Target, a MoaF-like domain-containing protein from Bacteroidota: MDKYRNPIFSCLMAVIFWNCSPNSSPKSEGLISKTLEYDYGESVYHLTIESDSTLHWTAVQGTEKGLQGREIYRANWISKDKLFITWGEENGTGVSQVLDFEKGKVFNHLLFGRELYAGEGSIKIVKDSL

Starting binder, a nanobody: QVQLVESGGGLVQPGGSLRLSCAASGFTLEYWNVNWYRQVPGQGLEWVTSIHRFGGINYADSVKGRFTVSRDNPKSTVSLQMNSLKPEDTGVYYCMAGLPYMSGNEHWGQGTQVTVSS

Structure prediction before any mutation:
């Protein structure tokens, strides 16, 4: 939780010394410490939301099995059950996804330079036994 | 236009060596995982090795210590050095480029024949 929340100015131009428009709800609220399983068919990944800004992923099936990374991400709920999440990887790859928890779908875009690739898969929350 | 082209196959005696090359065009190979598969007569497609977009390498147990994969991103190539070749290494070798976090965007080469025989 961000303890430096600024009050809403509501932009009514009242004499308020705080920010006018505090940020919306936490970017990944409800998913912290959860692990998501992404199933693209031959490729399967597990992704754990570690905090409001970090995630860890592991390839658990497919040709890059065993590869992993920890990333800084940005995310916003775009509806009650759809999350827009984006991170960059160390080789300059941009990853943007819409996670549709109602339909159990992920819509994935990869960006590197002017090259763009789109794909989709299935997602579910994998219950952590901790 | 997107292409992967394998080269360097041929006939070689047991214990010999070959170096295969996989040349990419029409896309930036640096961001892709590159895999070698082989089609062995009478068998399905067998995974041989992968060289990942971050430089990690995995080998099938049957080729560890004999095969070495490498990538040269500026030249858009991946190479497979095959040493101590055995008759059971005979097959058509394919390179494949794949992206993380999706399916259906794989690029496959047409294959190159490797024959290990006296």
């Amino acid at each position: 939780m961000d303890k430096y929340r600024n009050p809403i100015f509501s932009c009514l131009m009242a004499v308020i010394f705080w920010n006018c428009s505090p940020n919306s709800s936490p970017k990944s609220e409800g998913l912290i410490s959860k692990t998501l399983e992404y199933d693209y068919g031959e490729s399967v990944y597990h992704l754990t939301i570690e905090s409001d800004s970090t995630l860890h992923w592991t390839a658990v099936q497919g040709t890059e099995k065993g590869l992993q990374g920890r990333e800084i991400y940005r995310a916003n709920w775009i509806s009650k059950d759809k999350l827009f999440i984006t991170w960059g990887e160390e080789n300059g790859t941009g990853v943007s996804q819409v996670l549709d928890f109602e339909k159990g779908k992920v819509f994935n875009h990869l960006l590197f330079g002017r090259e763009l690739y789109a794909g989709e898969g299935s997602i579910k929350i994998v219950k952590d036994s901790l | 236009q997107v292409q992967l082209v394998e080269s360097g196959g041929g006939l070689v005696q047991p214990g010999g060596s070959l170096r295969l090359s996989c040349a990419a065009s029409g896309f930036t190979l640096e961001y892709w995982n590159v895999n070698w598969y082989r089609q062995v007569p009478g068998q399905g497609l067998e995974w041989v090795t992968s060289i990942h977009r971050f430089g990690g390498i995995n080998y099938a147990d049957s080729v560890k210590g004999r095969f070495t994969v490498s990538r040269d991103n500026p030249k858009s190539t991946v190479s497979l050095q095959m040493n101590s070749l055995k008759p059971e290494d005979t097959g058509v070798y394919y390179c494949m480029a794949g992206l993380p976090y999706m399916s259906g965007n794989e690029h496959w080469g047409q294959g190159t024949q490797v024959t290990v025989s006296s």

The site lies mostly on the target's β-strands and adjoining loops. The nanobody's CDR2 faces the target's E64, L67, E89 and N91, its CDR3 lies across Y40, Y45, L110 and Y117, and its CDR1 reaches F112 and E115. Residues are numbered sequentially along each chain, with no antibody numbering scheme. All structures and binding effects here are computed predictions, not measurements.

## Design 1: H52->T

The binder's H52, in CDR2, rests against the target's E64. True or false: H52->T changes predicted binding very little.

False; predicted binding improves. Threonine keeps the E64 contact, and the binder's N33 and N35 both engage the target's T63, although its F54 leaves the target's W57. The smaller side chain may let its neighbours settle closer. This becomes the working design.

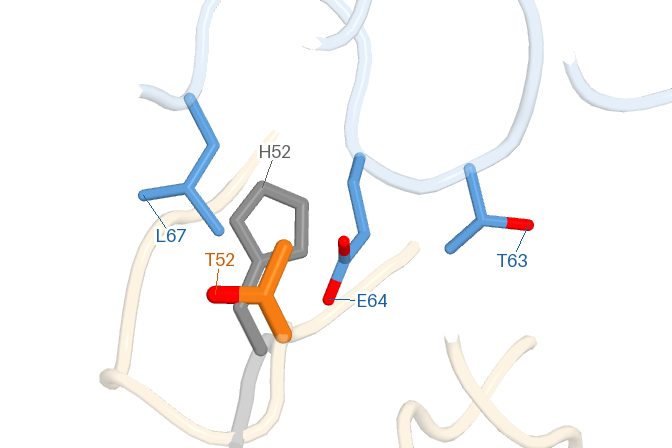
H52->T near the target's T63, E64 and L67, with the old side chain gray, the new one orange and target residues blue. In every panel, a dashed line is a polar contact in that particular model; only those that persist from model to model count as bonds in the text.

## Design 2: E30->D

The binder's E30, in CDR1, has no lasting contact with the target. Suppose we shorten it with E30->D: what happens to binding?

Predicted binding stays put. Aspartate keeps the charge and also finds no steady partner, so the interface probably has little to notice. The working design keeps E30.

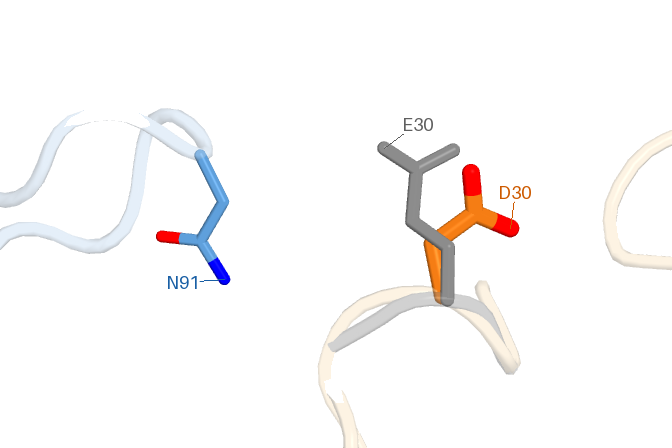
E30->D near the target's N91.

## Design 3: R53->Q

In CDR2, the binder's R53 forms salt bridges with the target's E64 and E89. What happens to affinity when R53->Q is introduced?

Predicted affinity falls sharply. Glutamine hydrogen-bonds to the target's E64 and N91, and the binder's P100 loses touch with the target's L110. Neutral hydrogen bonds seem a poor substitute for a positive charge between two carboxylates. R53 stays.

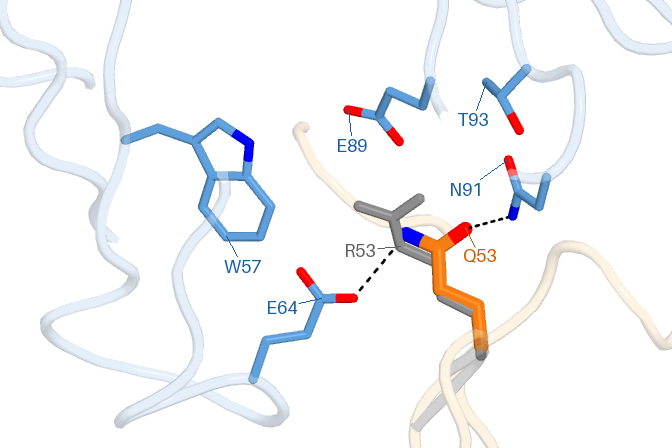
R53->Q among the target's E64, E89 and N91.

## Design 4: R53->F

R53->F replaces the same arginine, and its two salt bridges, with an aromatic ring. Does this variant represent an improvement?

No, it is a large predicted regression. The phenylalanine cannot be placed reliably, so its contacts are uncertain. A nonpolar ring presumably leaves the target's two glutamates without their charged partner, and the mutation is dropped.

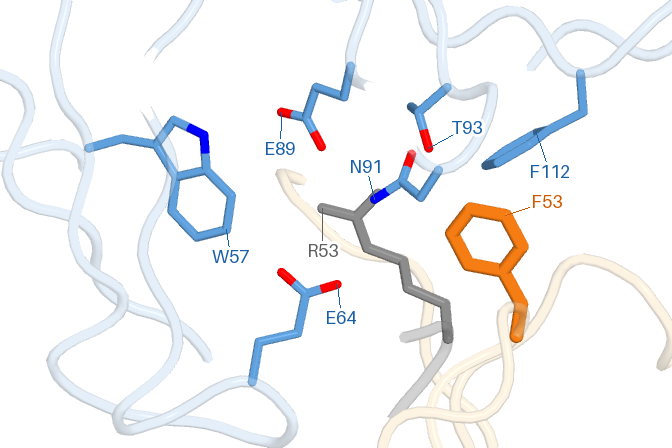
R53->F near the target's W57, E64 and E89.

## Design 5: Y101->E

The binder's Y101, in CDR3, nestles against the target's Y40, Y45, E89 and V95. It hydrogen-bonds to E89 and makes backbone hydrogen bonds with Y40, Y45 and N108. Should we expect Y101->E to boost binding?

No, expect a decline. Glutamate touches the target's Y40, N108 and L110 but makes none of those hydrogen bonds. Despite some new packing elsewhere, the binder loses its contacts with the target's T63, and its R53 loses the salt bridge to E89. Removing the ring and adding negative charge near that glutamate probably both hurt. Y101 stays.

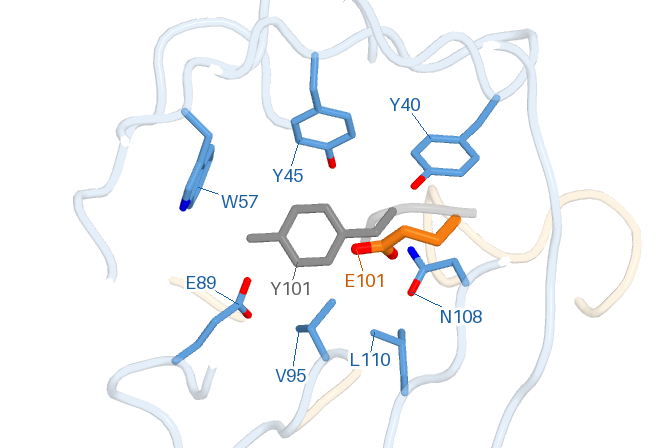
Y101->E among the target's Y40, Y45, E89, V95, N108 and L110.

## Design 6: M102->L

Next in CDR3, the binder's M102 lies across the target's L110, Y117, A118 and G119. Is M102->L deleterious to binding?

Yes, it is predicted to be. Leucine gains the target's N108 but gives up A118, and the binder's T52 loses contact with the target's E64. Flexible, unbranched methionine may follow this surface better than branched leucine, and it is retained.

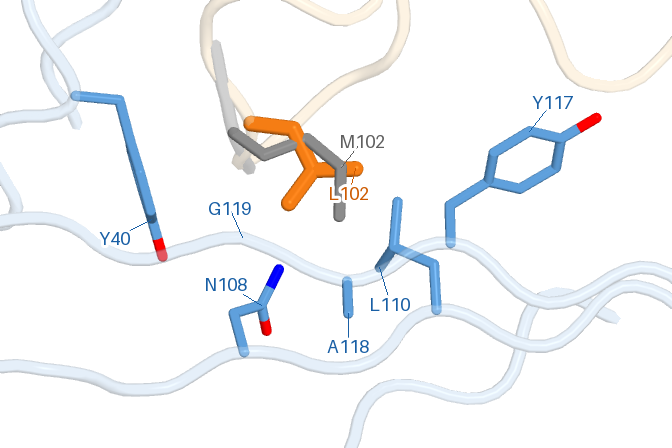
M102->L against the target's N108, L110, Y117, A118 and G119.

## Design 7: F54->Y

The binder's F54, in CDR2, leans on the target's L67 and N91. True or false: compared with the working design, F54->Y changes predicted binding very little.

False; predicted binding improves. Tyrosine preserves both contacts and adds hydrogen bonds to the target's E89 and N91. Its hydroxyl likely exploits polar partners that phenylalanine cannot use. The working design now carries T52 and Y54.

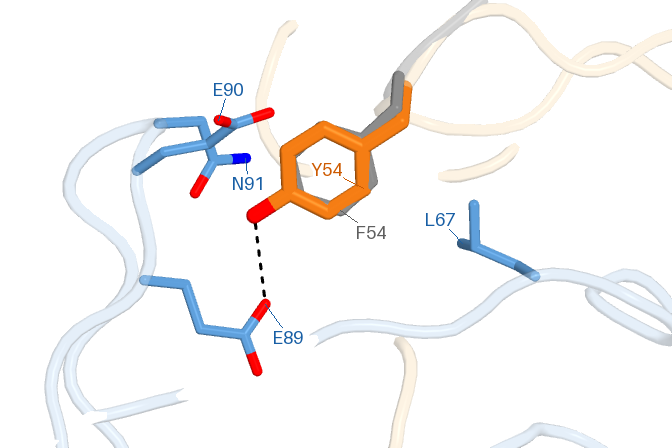
F54->Y beside the target's L67, E89 and N91.

## Design 8: L99->F

In CDR3, the binder's L99 sits on a hydrophobic patch formed by the target's L110, F112 and Y117. If we introduce L99->F, what happens to binding?

Predicted binding decreases steeply. Phenylalanine touches the same residues, but the binder's adjacent P100 comes away from the target's L110. The ring may be too bulky for the loop to sit closely, so L99 remains.

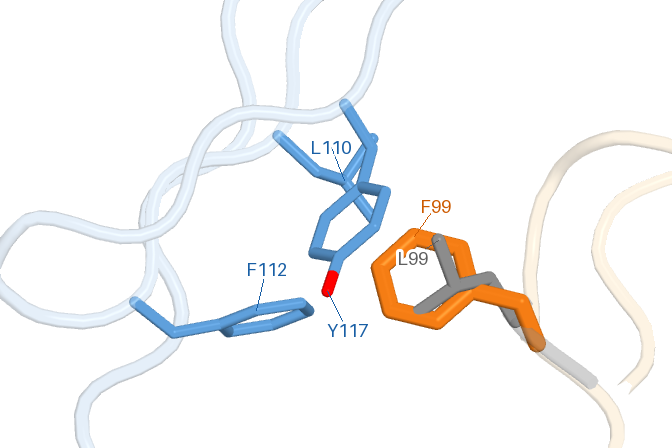
L99->F against the target's L110, F112 and Y117.

## Design 9: R53->N

R53->N puts a short amide where the binder's arginine bridges the target's E64 and E89. What happens to affinity?

Predicted affinity falls a long way. Asparagine only grazes the target's N91, and the binder's T52, Y54 and M102 lose their contacts with the target's E64, L67 and G119, respectively. It apparently lacks both the charge and the reach needed here. R53 is kept.

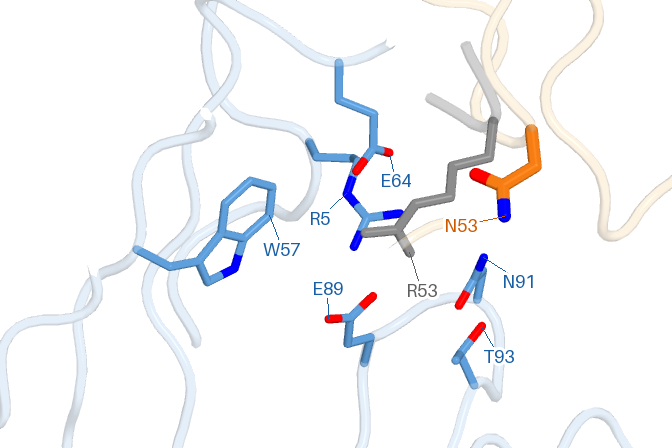
R53->N near the target's E64, E89 and N91.

## Design 10: Y31->F

The binder's Y31, in CDR1, lies against the target's N91, G92 and F112. Does removing its hydroxyl with Y31->F improve binding?

No; predicted binding is neither better nor worse. Phenylalanine makes the same contacts, which suggests that the ring does the work here. The working design keeps Y31.

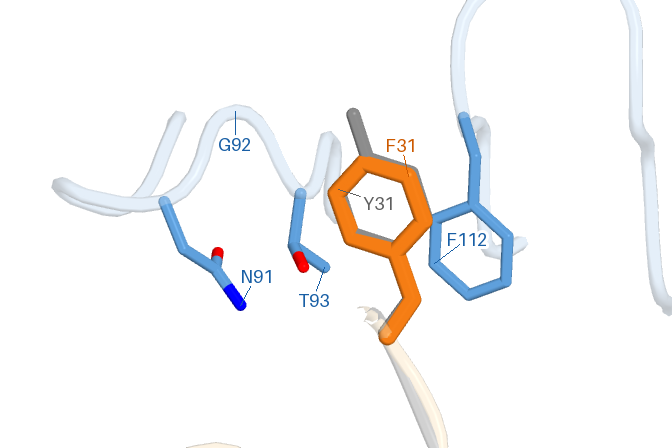
Y31->F beside the target's N91, G92 and F112.

## Design 11: F27->Y

Also in CDR1, the binder's F27 only brushes the target's E115 and Y117. Should we expect F27->Y to boost binding?

No, a decline is predicted. Tyrosine touches the same pair just as lightly, so the contacts do not explain the loss. F27 stays.

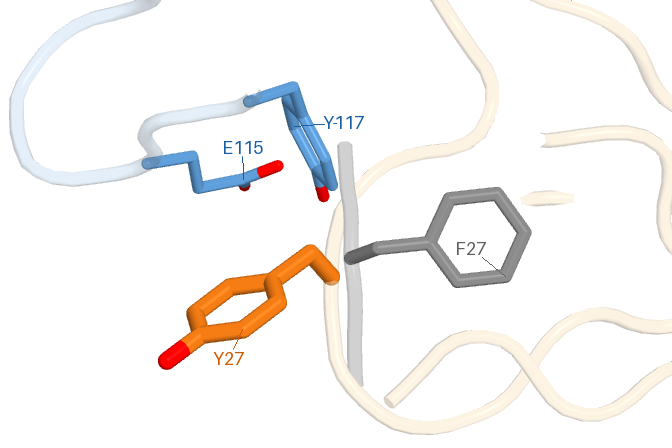
F27->Y near the target's E115 and Y117.

## Design 12: T28->S

The binder's T28, in CDR1, holds the target's E115 through backbone and side-chain hydrogen bonds. Is T28->S deleterious?

No, it is predicted to be neutral. Serine keeps both kinds of bond, so threonine's methyl group seems dispensable. The working design is unchanged.

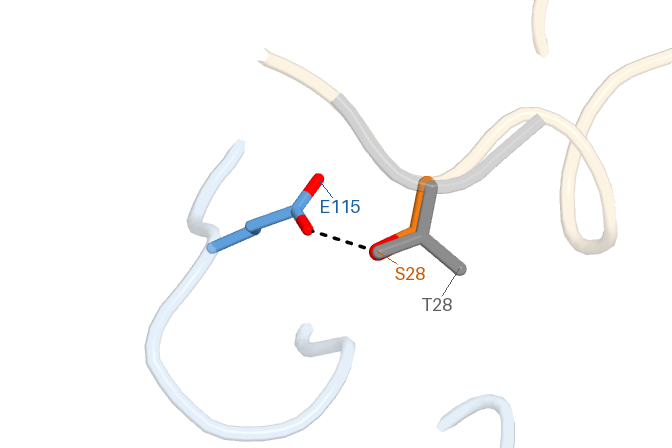
T28->S next to the target's E115.

## Design 13: N33->H

The binder's N33, in CDR1, touches the target's T63 and E64 and hydrogen-bonds to the latter. True or false: N33->H changes predicted binding very little.

False; predicted binding deteriorates. Histidine keeps T63 but loses E64 altogether. The larger ring probably cannot reproduce the amide's hydrogen-bond geometry, and N33 is retained.

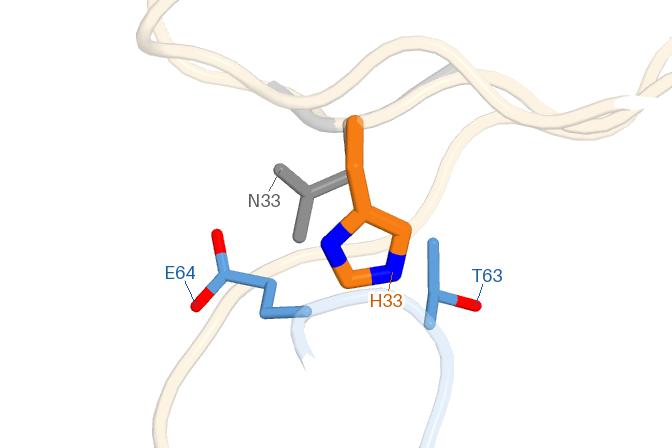
N33->H beside the target's T63 and E64.

## Design 14: R53->S

R53->S leaves a small hydroxyl in place of the binder's salt bridges to the target's E64 and E89. What happens to binding?

Predicted binding decreases greatly. Serine scarcely reaches the target's E64 and N91. The binder's T52 picks up the target's L67, but its Y54 loses the hydrogen bond to N91. As with the other replacements here, the missing charge is the likely cause. R53 stays.

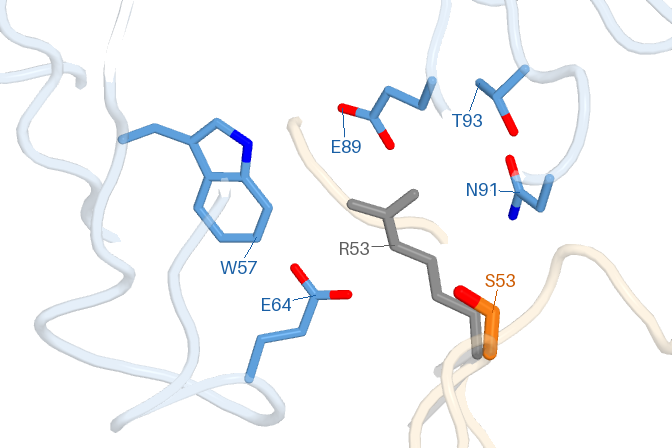
R53->S near the target's E64, E89 and N91.

## Design 15: S103->D

In the working design, the binder's S103, in CDR3, makes only glancing contact with the target's Y40. What happens to affinity with S103->D?

Predicted affinity holds steady. Aspartate rests against the target's Y40 and E42, hydrogen-bonding to the backbone of E42 and S43 and to the S43 side chain. The binder's Y101 also gains the target's W57. The cost of taking a carboxylate out of water and placing it near E42 may cancel these gains. The mutation is not carried forward.

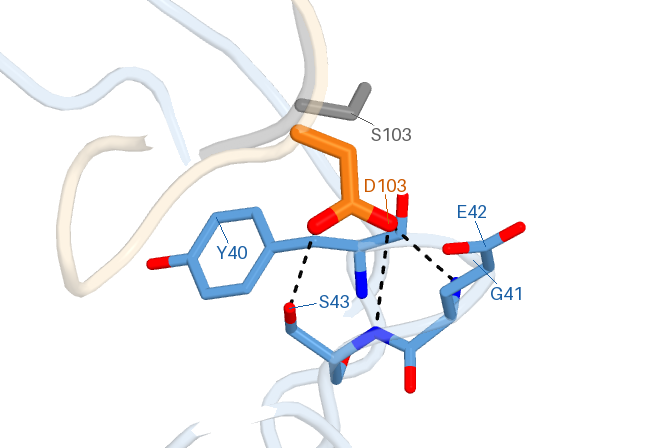
S103->D beside the target's Y40, E42 and S43.

## Design 16: L99->Y

L99->Y places a large ring with a polar tip where the binder's leucine meets the target's L110, F112 and Y117. Is this variant an improvement?

No, it is a large predicted regression. Tyrosine loses the target's Y117, and the binder's P100 again leaves L110, although its N35 gains contact with the target's T63. Both aromatic replacements fare badly, pointing to bulk or shape more than the hydroxyl. L99 stays.

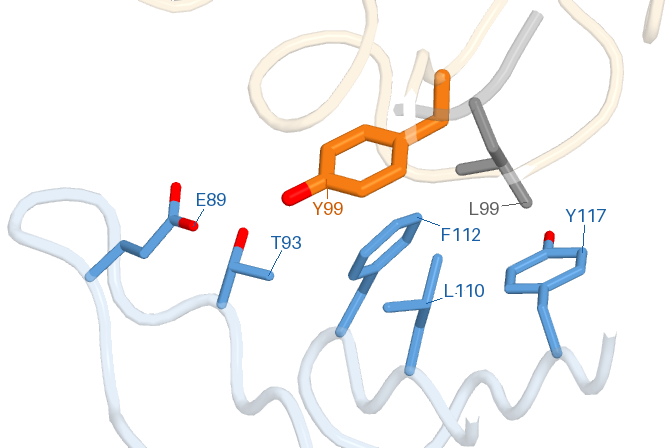
L99->Y near the target's L110, F112 and Y117.

## What the target favors

The best design is design 7, which combines H52->T and F54->Y. It is predicted to bind far better than the starting nanobody, and its interface is modelled with confidence.

Its sequence: QVQLVESGGGLVQPGGSLRLSCAASGFTLEYWNVNWYRQVPGQGLEWVTSITRYGGINYADSVKGRFTVSRDNPKSTVSLQMNSLKPEDTGVYYCMAGLPYMSGNEHWGQGTQVTVSS

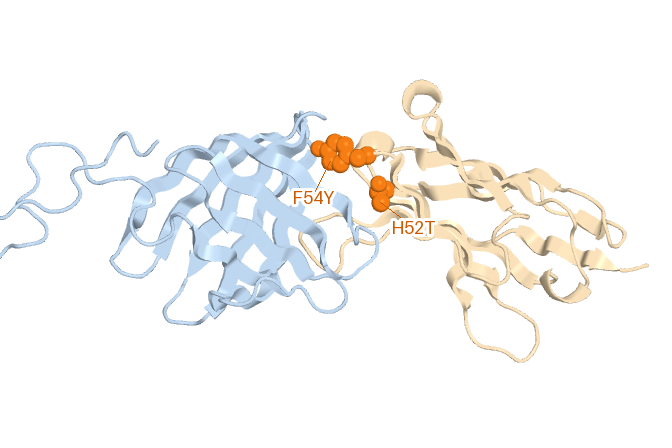
The whole final complex, with the target pale blue, the binder pale orange and the changed side chains, T52 and Y54, as orange spheres.

Around the target's acidic E64 and E89, the predictions favor arginine at binder position 53, where every neutral replacement tried is very costly. They favor flanking it with a compact threonine at 52 and a tyrosine at 54 that both packs and hydrogen-bonds, with asparagine at 33 to engage the target's E64.

In the binder's CDR3, they favor leucine at 99 and methionine at 102 on the hydrophobic surface around the target's L110 and Y117, with P100 staying against L110. Tyrosine at 101 supplies a ring for the target's Y40, Y45 and V95 and a hydrogen bond to E89. In CDR1, either ring tried at 31 and either small hydroxyl residue at 28 will serve, while the changes at 30 and at CDR3's 103 make little predicted difference.

The predictions argue against losing the binder's charge at 53, and against aromatics at 99, glutamate at 101, leucine at 102, histidine at 33 and tyrosine at 27. They favor an added hydroxyl where it finds partners, as at 54, but extra contacts alone, as at 103, do not guarantee a gain.